Engineer: What is the target, and where does the binder sit?

Analyst: It is a bacterial protein of the DUF1491 family. The binder, a nanobody, meets a surface of strands, loops and a helix. All structures and binding effects here are computed estimates, with no experimental test behind them.

Engineer: The target sequence is: MSDRLPVHIQIDAVLKKCTESGVFFYVPQRGDPHTGTILLKVSDTKGQCKLLSQMRDMDDNLTWFNVLGADIVADADADSYITQSKNIDPDQWIIEIEDASLQNPFDLG

The starting nanobody is: QVQLVESGGGLVQAEGSLRLSCLVSGDIPSPYVLGWYRQAPGKQREFVARIFVNGNAEYADSVRGRFTISKDNSKKTLYLQMGSLQPEDTAVYYCRLISYRSYWGQGTQVTVSS

Predicted structure:
Amino acid sequence: MSDRLPVHIQIDAVLKKCTESGVFFYVPQRGDPHTGTILLKVSDTKGQCKLLSQMRDMDDNLTWFNVLGADIVADADADSYITQSKNIDPDQWIIEIEDASLQNPFDLG
Amino acid sequence: QVQLVESGGGLVQAEGSLRLSCLVSGDIPSPYVLGWYRQAPGKQREFVARIFVNGNAEYADSVRGRFTISKDNSKKTLYLQMGSLQPEDTAVYYCRLISYRSYWGQGTQVTVSS
């Protein structure tokens, strides 16, 4: 099948929108610009967050999934996973967003 | 890439037990979810159980309490312990790794006789 859009283009577009709307972000790890996966933490800055990645559903569509199997997780649990992931997968993009409403800027539907 | 090879299927009497294994090899993406699915003759493939990277598990209602999903990261193996088997559990069981891409095993037949 045809080539997909490089993932860094999607990331750059979303982060530009975050900048324009005053949403703080960090990129602790830049991954492979073409094929890297995205690990997204959205923190309420009060100890809770969502930890998300894109995964295939039953119909083979990409959807945002809770990586740890729960909608809301403690920052400590998410940070522990992120630390392990950096040691294992250097091609993965890791992006952290600060948003009190826990909105996923990649999925503003 | 990623390869999934199921084993442990077979013929078993009702109320019996069986353990399925799935060996996962290749360049495993992160994060991922591992799961078991099944397809009975003439029916659509259905979800059975899945396990997240932190060990949390989810089950279909039809198998909750009878089946247990687990994994051994050192052996790169996913397991499904099936207990209290009934003829309705007869199906081809598939291992699946779900990430940005989805990968399926070839399937293993489980047949439960009355």
């Amino acid at each position: 099948m045809s080539d997909r859009l490089p993932v860094h283009i999607q990331i750059d577009a979303v982060l530009k929108k975050c900048t324009e709307s005053g949403v703080f972000f960090y990129v602790p790890q830049r991954g492979d610009p073409h094929t890297g996966t995205i690990l997204l933490k959205v923190s309420d800055t009060k100890g809770q967050c969502k930890l998300l990645s894109q995964m295939r559903d039953m119909d083979d569509n990409l959807t945002w999934f809770n990586v740890l199997g729960a909608d809301i997780v403690a920052d400590a649990d998410a940070d522990s996973y992120i630390t392990q992931s950096k040691n294992i997968d250097p091609d993965q993009w890791i992006i952290e967003i600060e948003d009190a409403s826990l909105q996923n800027p990649f999925d503003l539907g | 890439q990623v390869q999934l090879v199921e084993s442990g299927g077979g013929l078993v009497q009702a109320e019996g037990s069986l353990r399925l294994s799935c060996l996962v090899s290749g360049d495993i993406p992160s994060p991922y979810v591992l799961g078991w699915y099944r397809q009975a003759p003439g029916k659509q493939r259905e979800f059975v159980a899945r396990i997240f990277v932190n060990g949390n598990a989810e089950y279909a209602d039809s198998v909750r309490g009878r089946f247990t999903i687990s994994k051994d990261n050192s052996k790169k193996t996913l397991y499904l312990q099936m207990g209290s088997l009934q003829p309705e559990d007869t199906a081809v069981y598939y291992c699946r790794l779900i990430s940005y891409r989805s990968y399926w095993g070839q399937g293993t037949q489980v047949t439960v006789s009355s």

Numbering is sequential along each chain, not by an antibody scheme, and each variant is compared with the template, the best design so far. What does F52V do in the binder's CDR2?

Analyst: The variant is expected to be a much weaker binder. Phe52 lies against the target's Leu68 and Gly69, whereas valine leaves no reliable docking position. A flat ring probably covers this loop better than a short branch can.

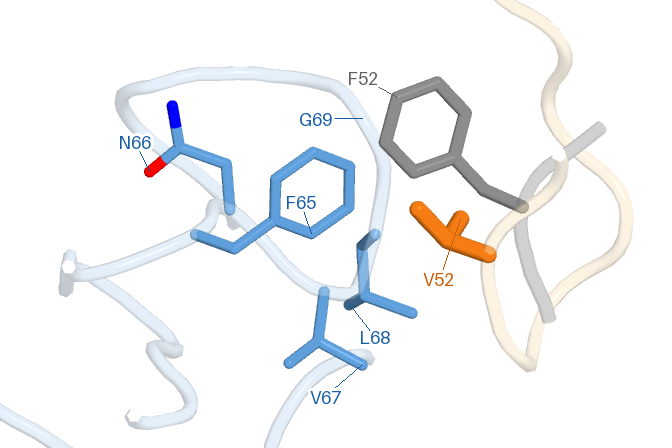
F52V beside target Leu68 and Gly69, with the old side chain gray, the new one orange and target residues blue. Each close-up shows one of several predicted models, with close polar atoms joined by dashes; the text follows the consensus of the predictions, so the two can differ.

Engineer: And N56W, also in CDR2?

Analyst: A weaker binder is expected. The binder's Asn56 hydrogen-bonds to the backbone of target Leu68. With tryptophan the complex is too uncertain to read, though bulk may be the difficulty.

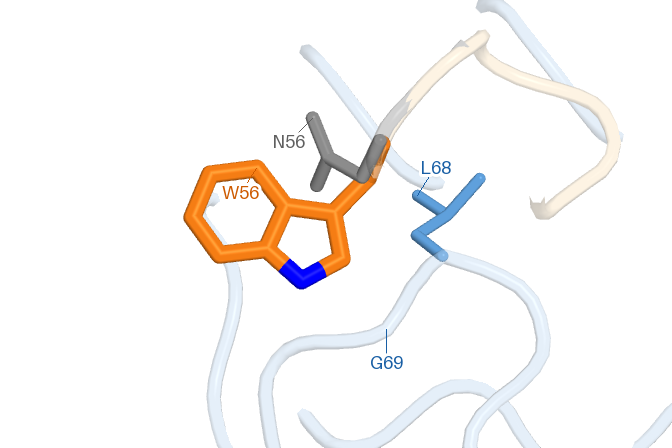
N56W near target Leu68 and Gly69.

Engineer: What about Y100Q in CDR3?

Analyst: That is expected to be a far weaker binder. Tyr100 rests against the target's Arg4, Thr37 and Leu62, and its backbone bonds to Arg56. Glutamine gives no dependable arrangement, perhaps because it offers less nonpolar surface.

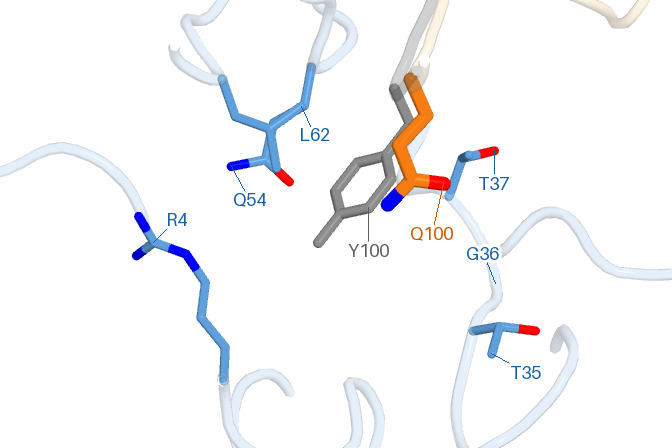
Y100Q with target Arg4, Thr37 and Leu62.

Engineer: How does Y100E compare with the template?

Analyst: It too is expected to be a much weaker binder. Glutamate could in principle pair with the target's Arg4, but no convincing complex forms to replace the tyrosine's contacts.

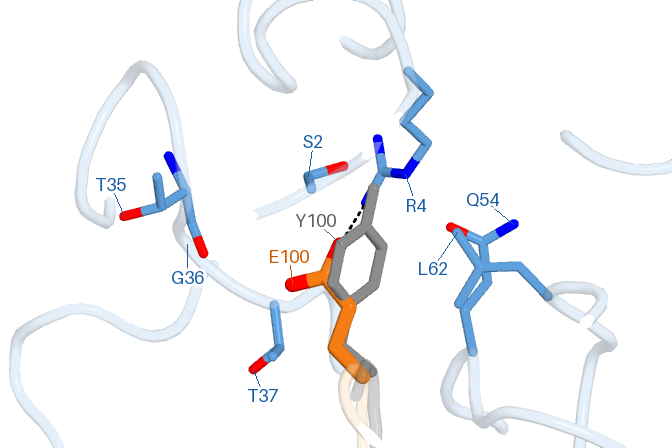
Y100E with target Arg4, Thr37 and Leu62.

Engineer: What happens with R96F in CDR3?

Analyst: We expect a stronger binder, and it becomes the template. Arg96's hydrogen bond to the backbone of target Asp57 goes, and phenylalanine makes no lasting contact. However, the binder's Ile98 shifts from target Arg56 to Met55 and Phe65, and its Ser102 gains a bond to Asp60. The benefit may therefore be indirect.

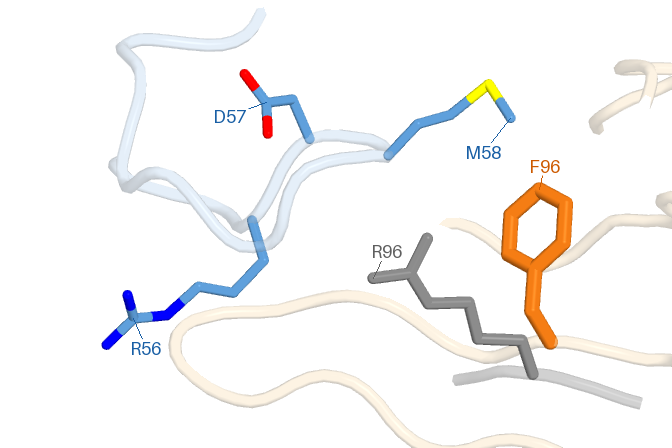
R96F beside target Arg56, Asp57 and Met58.

Engineer: On that template, what does N56E do?

Analyst: It is expected to be a weaker binder. Glutamate only grazes target Leu68, losing asparagine's hydrogen bond. The binder's Ile98 also leaves Phe65, although Tyr100 picks up Gln54.

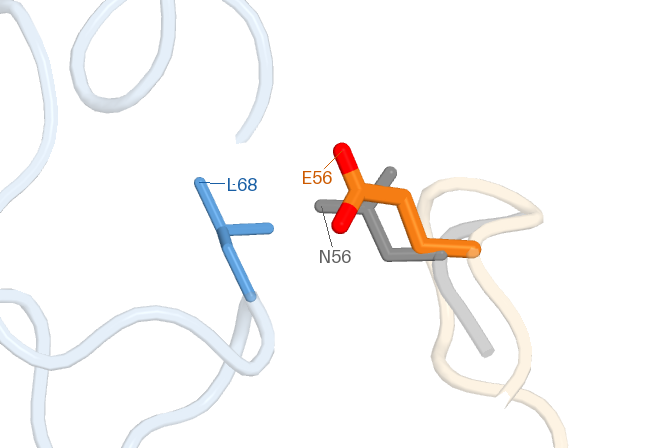
N56E next to target Leu68.

Engineer: And N56V?

Analyst: Expected binding is about unchanged, so the template stays. Valine also gives up the bond and hardly reaches target Leu68. That bond thus seems dispensable, and tryptophan's size and glutamate's charge are likelier explanations for their results.

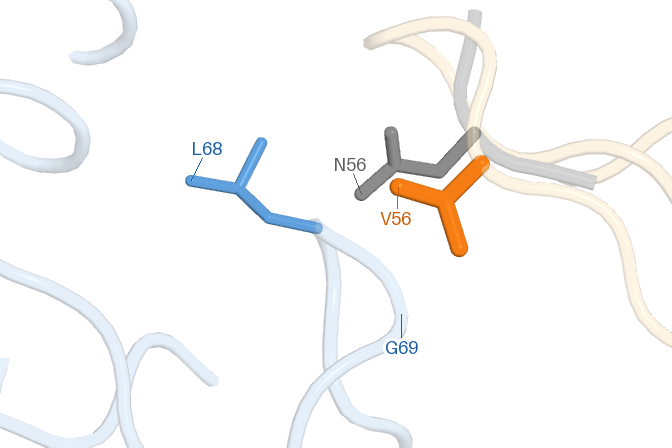
N56V near target Leu68 and Gly69.

Engineer: What of Y100L?

Analyst: Leucine is expected to make a weaker binder. In this template Tyr100 touches the target's Asp3 and Leu62 and bonds to Arg56 through its backbone. Leucine trades all that for contact with Thr37. The binder's Ile98 gains Asp57, but Ser102 loses Arg56 and Asp60, suggesting that the loop settles differently.

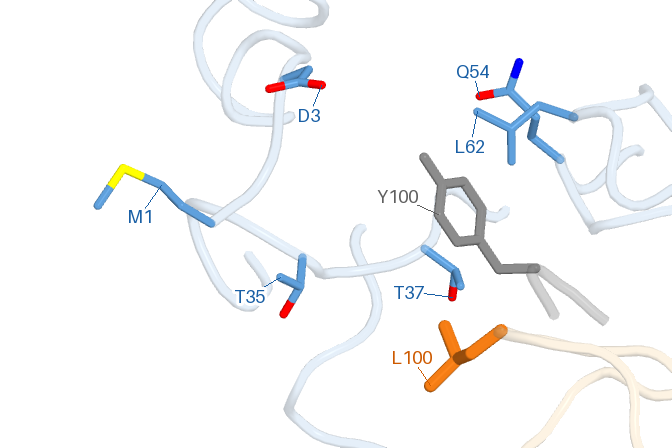
Y100L with target Asp3, Thr37 and Leu62.

Engineer: How does I98V fare in CDR3?

Analyst: It is expected to be a comparable binder, and is not kept. Ile98 nestles against the target's Met55 and Phe65, while the shorter valine only brushes Met55 and Arg56. A new hydrogen bond from the binder's Ser30 to Gln92 may compensate.

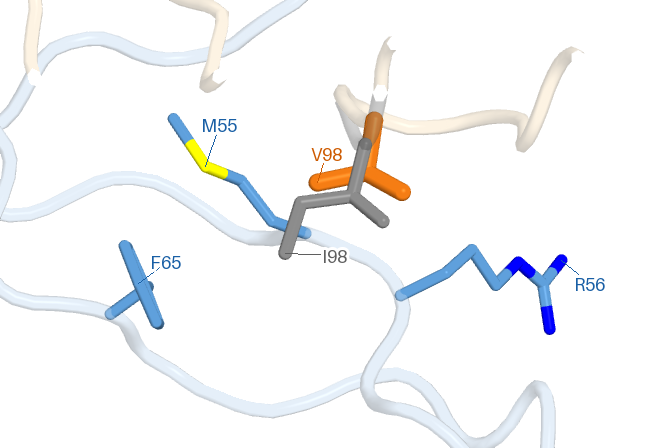
I98V with target Met55, Arg56 and Phe65.

Engineer: And V53F in CDR2?

Analyst: A far weaker binder is expected. Val53 sits against Tyr81 on the target's helix, and phenylalanine yields no trustworthy placement. There may be too little room for a ring.

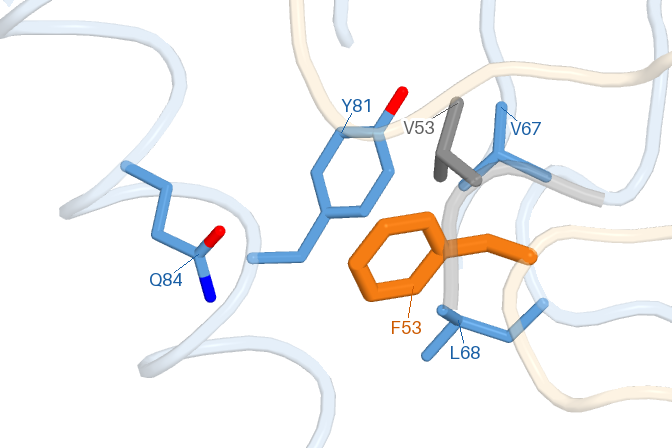
V53F with target Val67, Leu68, Tyr81 and Gln84.

Engineer: What does S99I do in CDR3?

Analyst: It is expected to make a much weaker binder. Ser99 pairs backbone to backbone with target Arg56, and with isoleucine the docking becomes uncertain. Isoleucine has the same backbone groups, so its branched side chain may crowd or distort the loop.

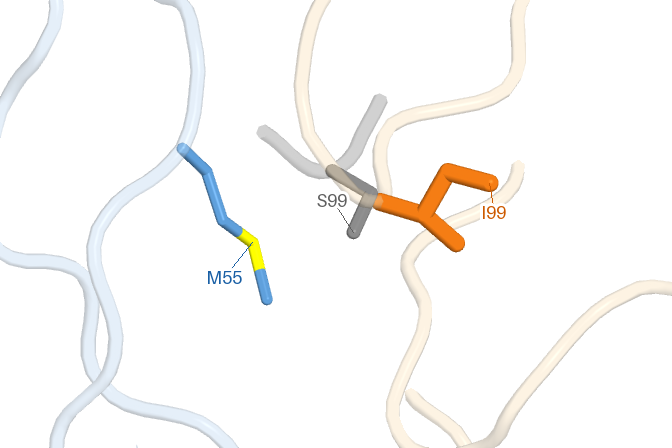
S99I laid onto the earlier design's pose, near target Met55.

Engineer: What about V33I in CDR1?

Analyst: This variant is expected to be a stronger binder and takes over as the template. Valine touches target Met55, while isoleucine, one carbon larger, keeps that contact and reaches Phe65. It plausibly fills this nonpolar patch more fully.

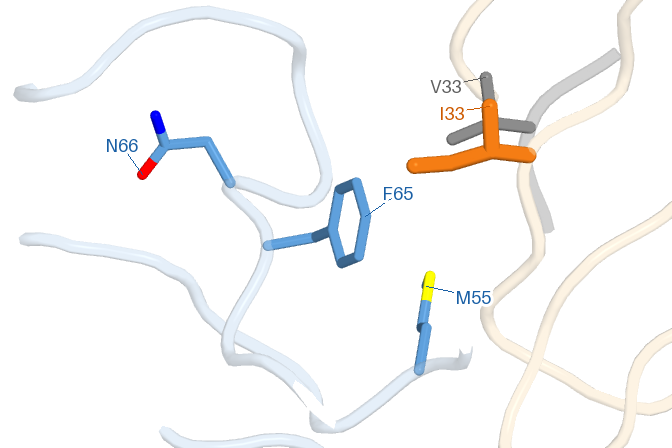
V33I with target Met55 and Phe65.

Engineer: Suppose P29G, S30R and P31A in CDR1 come together with Y100G?

Analyst: The expectation is a much weaker binder. In the template, Pro29 skims target Asp89, Ser30 hydrogen-bonds with Thr37, Tyr81 and Asp89, and Pro31 fits against Ser53, Met55, Val67 and Tyr81. Tyr100 engages Arg56 and Leu62. The variant has no credible docked position. Losing two prolines and adding glycines may loosen both loops, but no single mutation can be blamed.

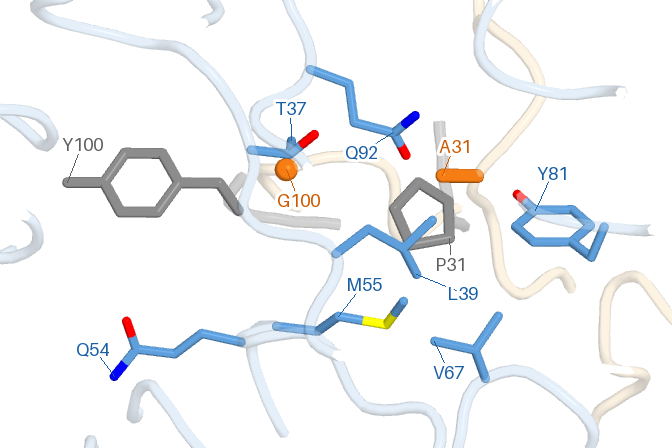
Y100G and P31A laid onto the earlier design's pose, with target Thr37, Met55, Val67 and Tyr81.

Engineer: And Y32V in CDR1, combined with N56V, I98Q and Y100L?

Analyst: Together they are expected to give a stronger binder, and all four enter the template. Gln98 keeps isoleucine's contacts with target Met55 and Phe65, and its amide adds a bond to the Arg56 backbone. Leu100 keeps its backbone bond to Arg56 and touches Arg4 instead of Leu62. Val32, like the tyrosine, scarcely meets Met55, and Val56 loses the bond to Leu68.

Elsewhere, the binder's Val53 gains a backbone bond with Val67, and Trp104 meets Met58. Its Ile33 loses Phe65, Arg45 loses Met58, and Ser102 loses Arg56. Credit belongs to the group, and since Y100L alone was unfavorable, its effect may depend on its neighbors.

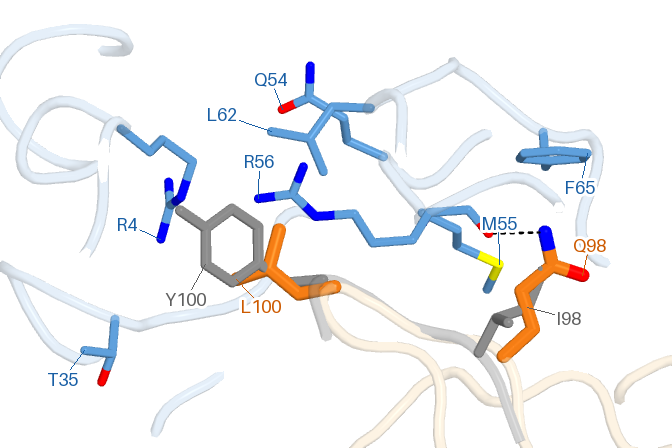
Y100L and I98Q with target Arg4, Met55, Arg56, Leu62 and Phe65.

Engineer: What does F96R, restoring the original residue, do here?

Analyst: It is expected to produce a stronger binder, which becomes the template. Phe96 has no stable contact, whereas arginine hydrogen-bonds to the backbones of both target Arg56 and Asp57. The binder's Leu100 also gains Leu62. The preference at 96 has reversed, perhaps because the altered CDR3 positions arginine's hydrogen-bond donors better.

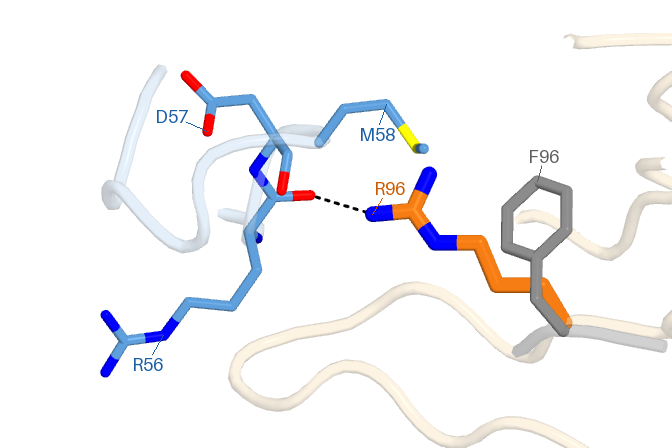
F96R beside target Arg56, Asp57 and Met58.

Engineer: How about F52I?

Analyst: A much weaker binder is expected. Phe52 now spans the target's Val67, Leu68 and Gly69, and isoleucine leaves the complex poorly defined. Being nonpolar is apparently not enough here.

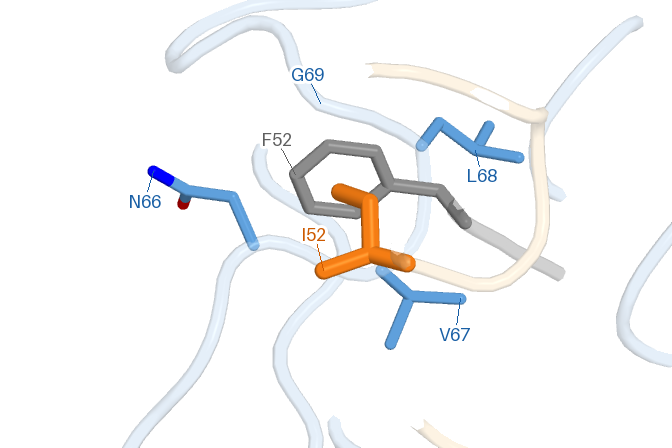
F52I with target Val67, Leu68 and Gly69.

Engineer: And F52W?

Analyst: Tryptophan is also expected to make a far weaker binder. It touches the same three target residues, while the binder's Gln98 picks up Phe65 and Leu100 swaps Leu62 for Gln54. These contacts don't explain the drop. With valine and isoleucine also disfavored, the site may need phenylalanine's particular size and shape.

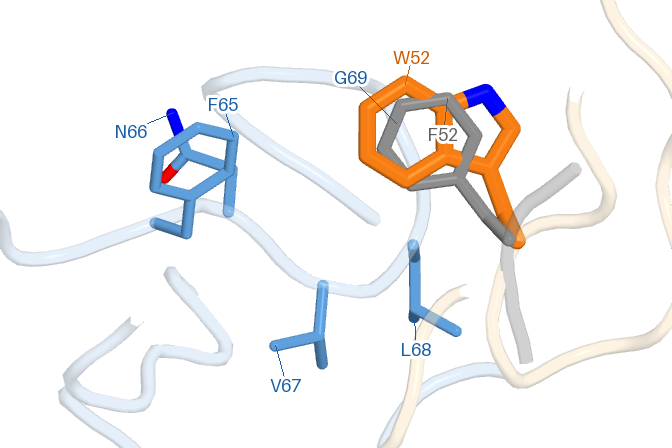
F52W with target Val67, Leu68 and Gly69.

Engineer: Which design is best overall?

Analyst: The template made by F96R. It differs from the start by Y32V, V33I, N56V, I98Q and Y100L, has a confidently modeled interface, and is expected to be a much stronger binder.

Its sequence is: QVQLVESGGGLVQAEGSLRLSCLVSGDIPSPVILGWYRQAPGKQREFVARIFVNGVAEYADSVRGRFTISKDNSKKTLYLQMGSLQPEDTAVYYCRLQSLRSYWGQGTQVTVSS

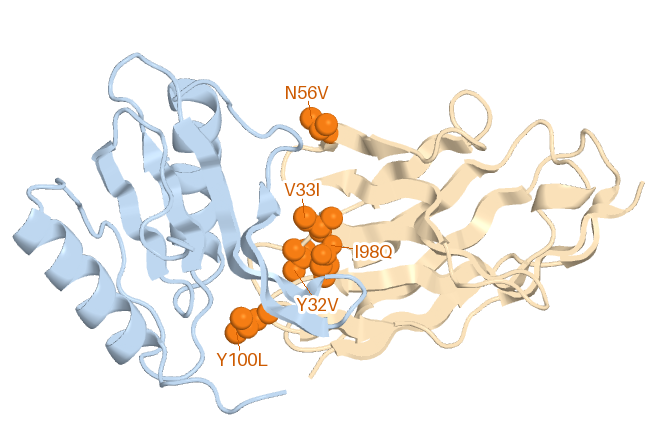
The final complex, with the target pale blue, the binder pale orange and side chains that differ from the start as orange spheres.

Engineer: So what does this target want from a binder?

Analyst: The predictions favor nonpolar cover over the target's Met55, Val67 and Tyr81, supplied by the binder's Pro31, Ile33 and compact Val53. They favor phenylalanine at 52, over target residues 67 to 69. Ser30 and Asn54 add hydrogen bonds, and framework Tyr37 and Trp104 meet target Met58, though none of those four is varied alone.

They also favor hydrogen bonds from CDR3 to target Arg56 and Asp57, made by Arg96, Gln98, a small Ser99 and the backbone of residue 100. Position 100 suits tyrosine, or leucine in the final combination, and the choice at 96 likewise depends on its surroundings.

They argue against valine, isoleucine or tryptophan at 52, a ring at 53, tryptophan or glutamate at 56, isoleucine at 99, and glutamine or glutamate at 100.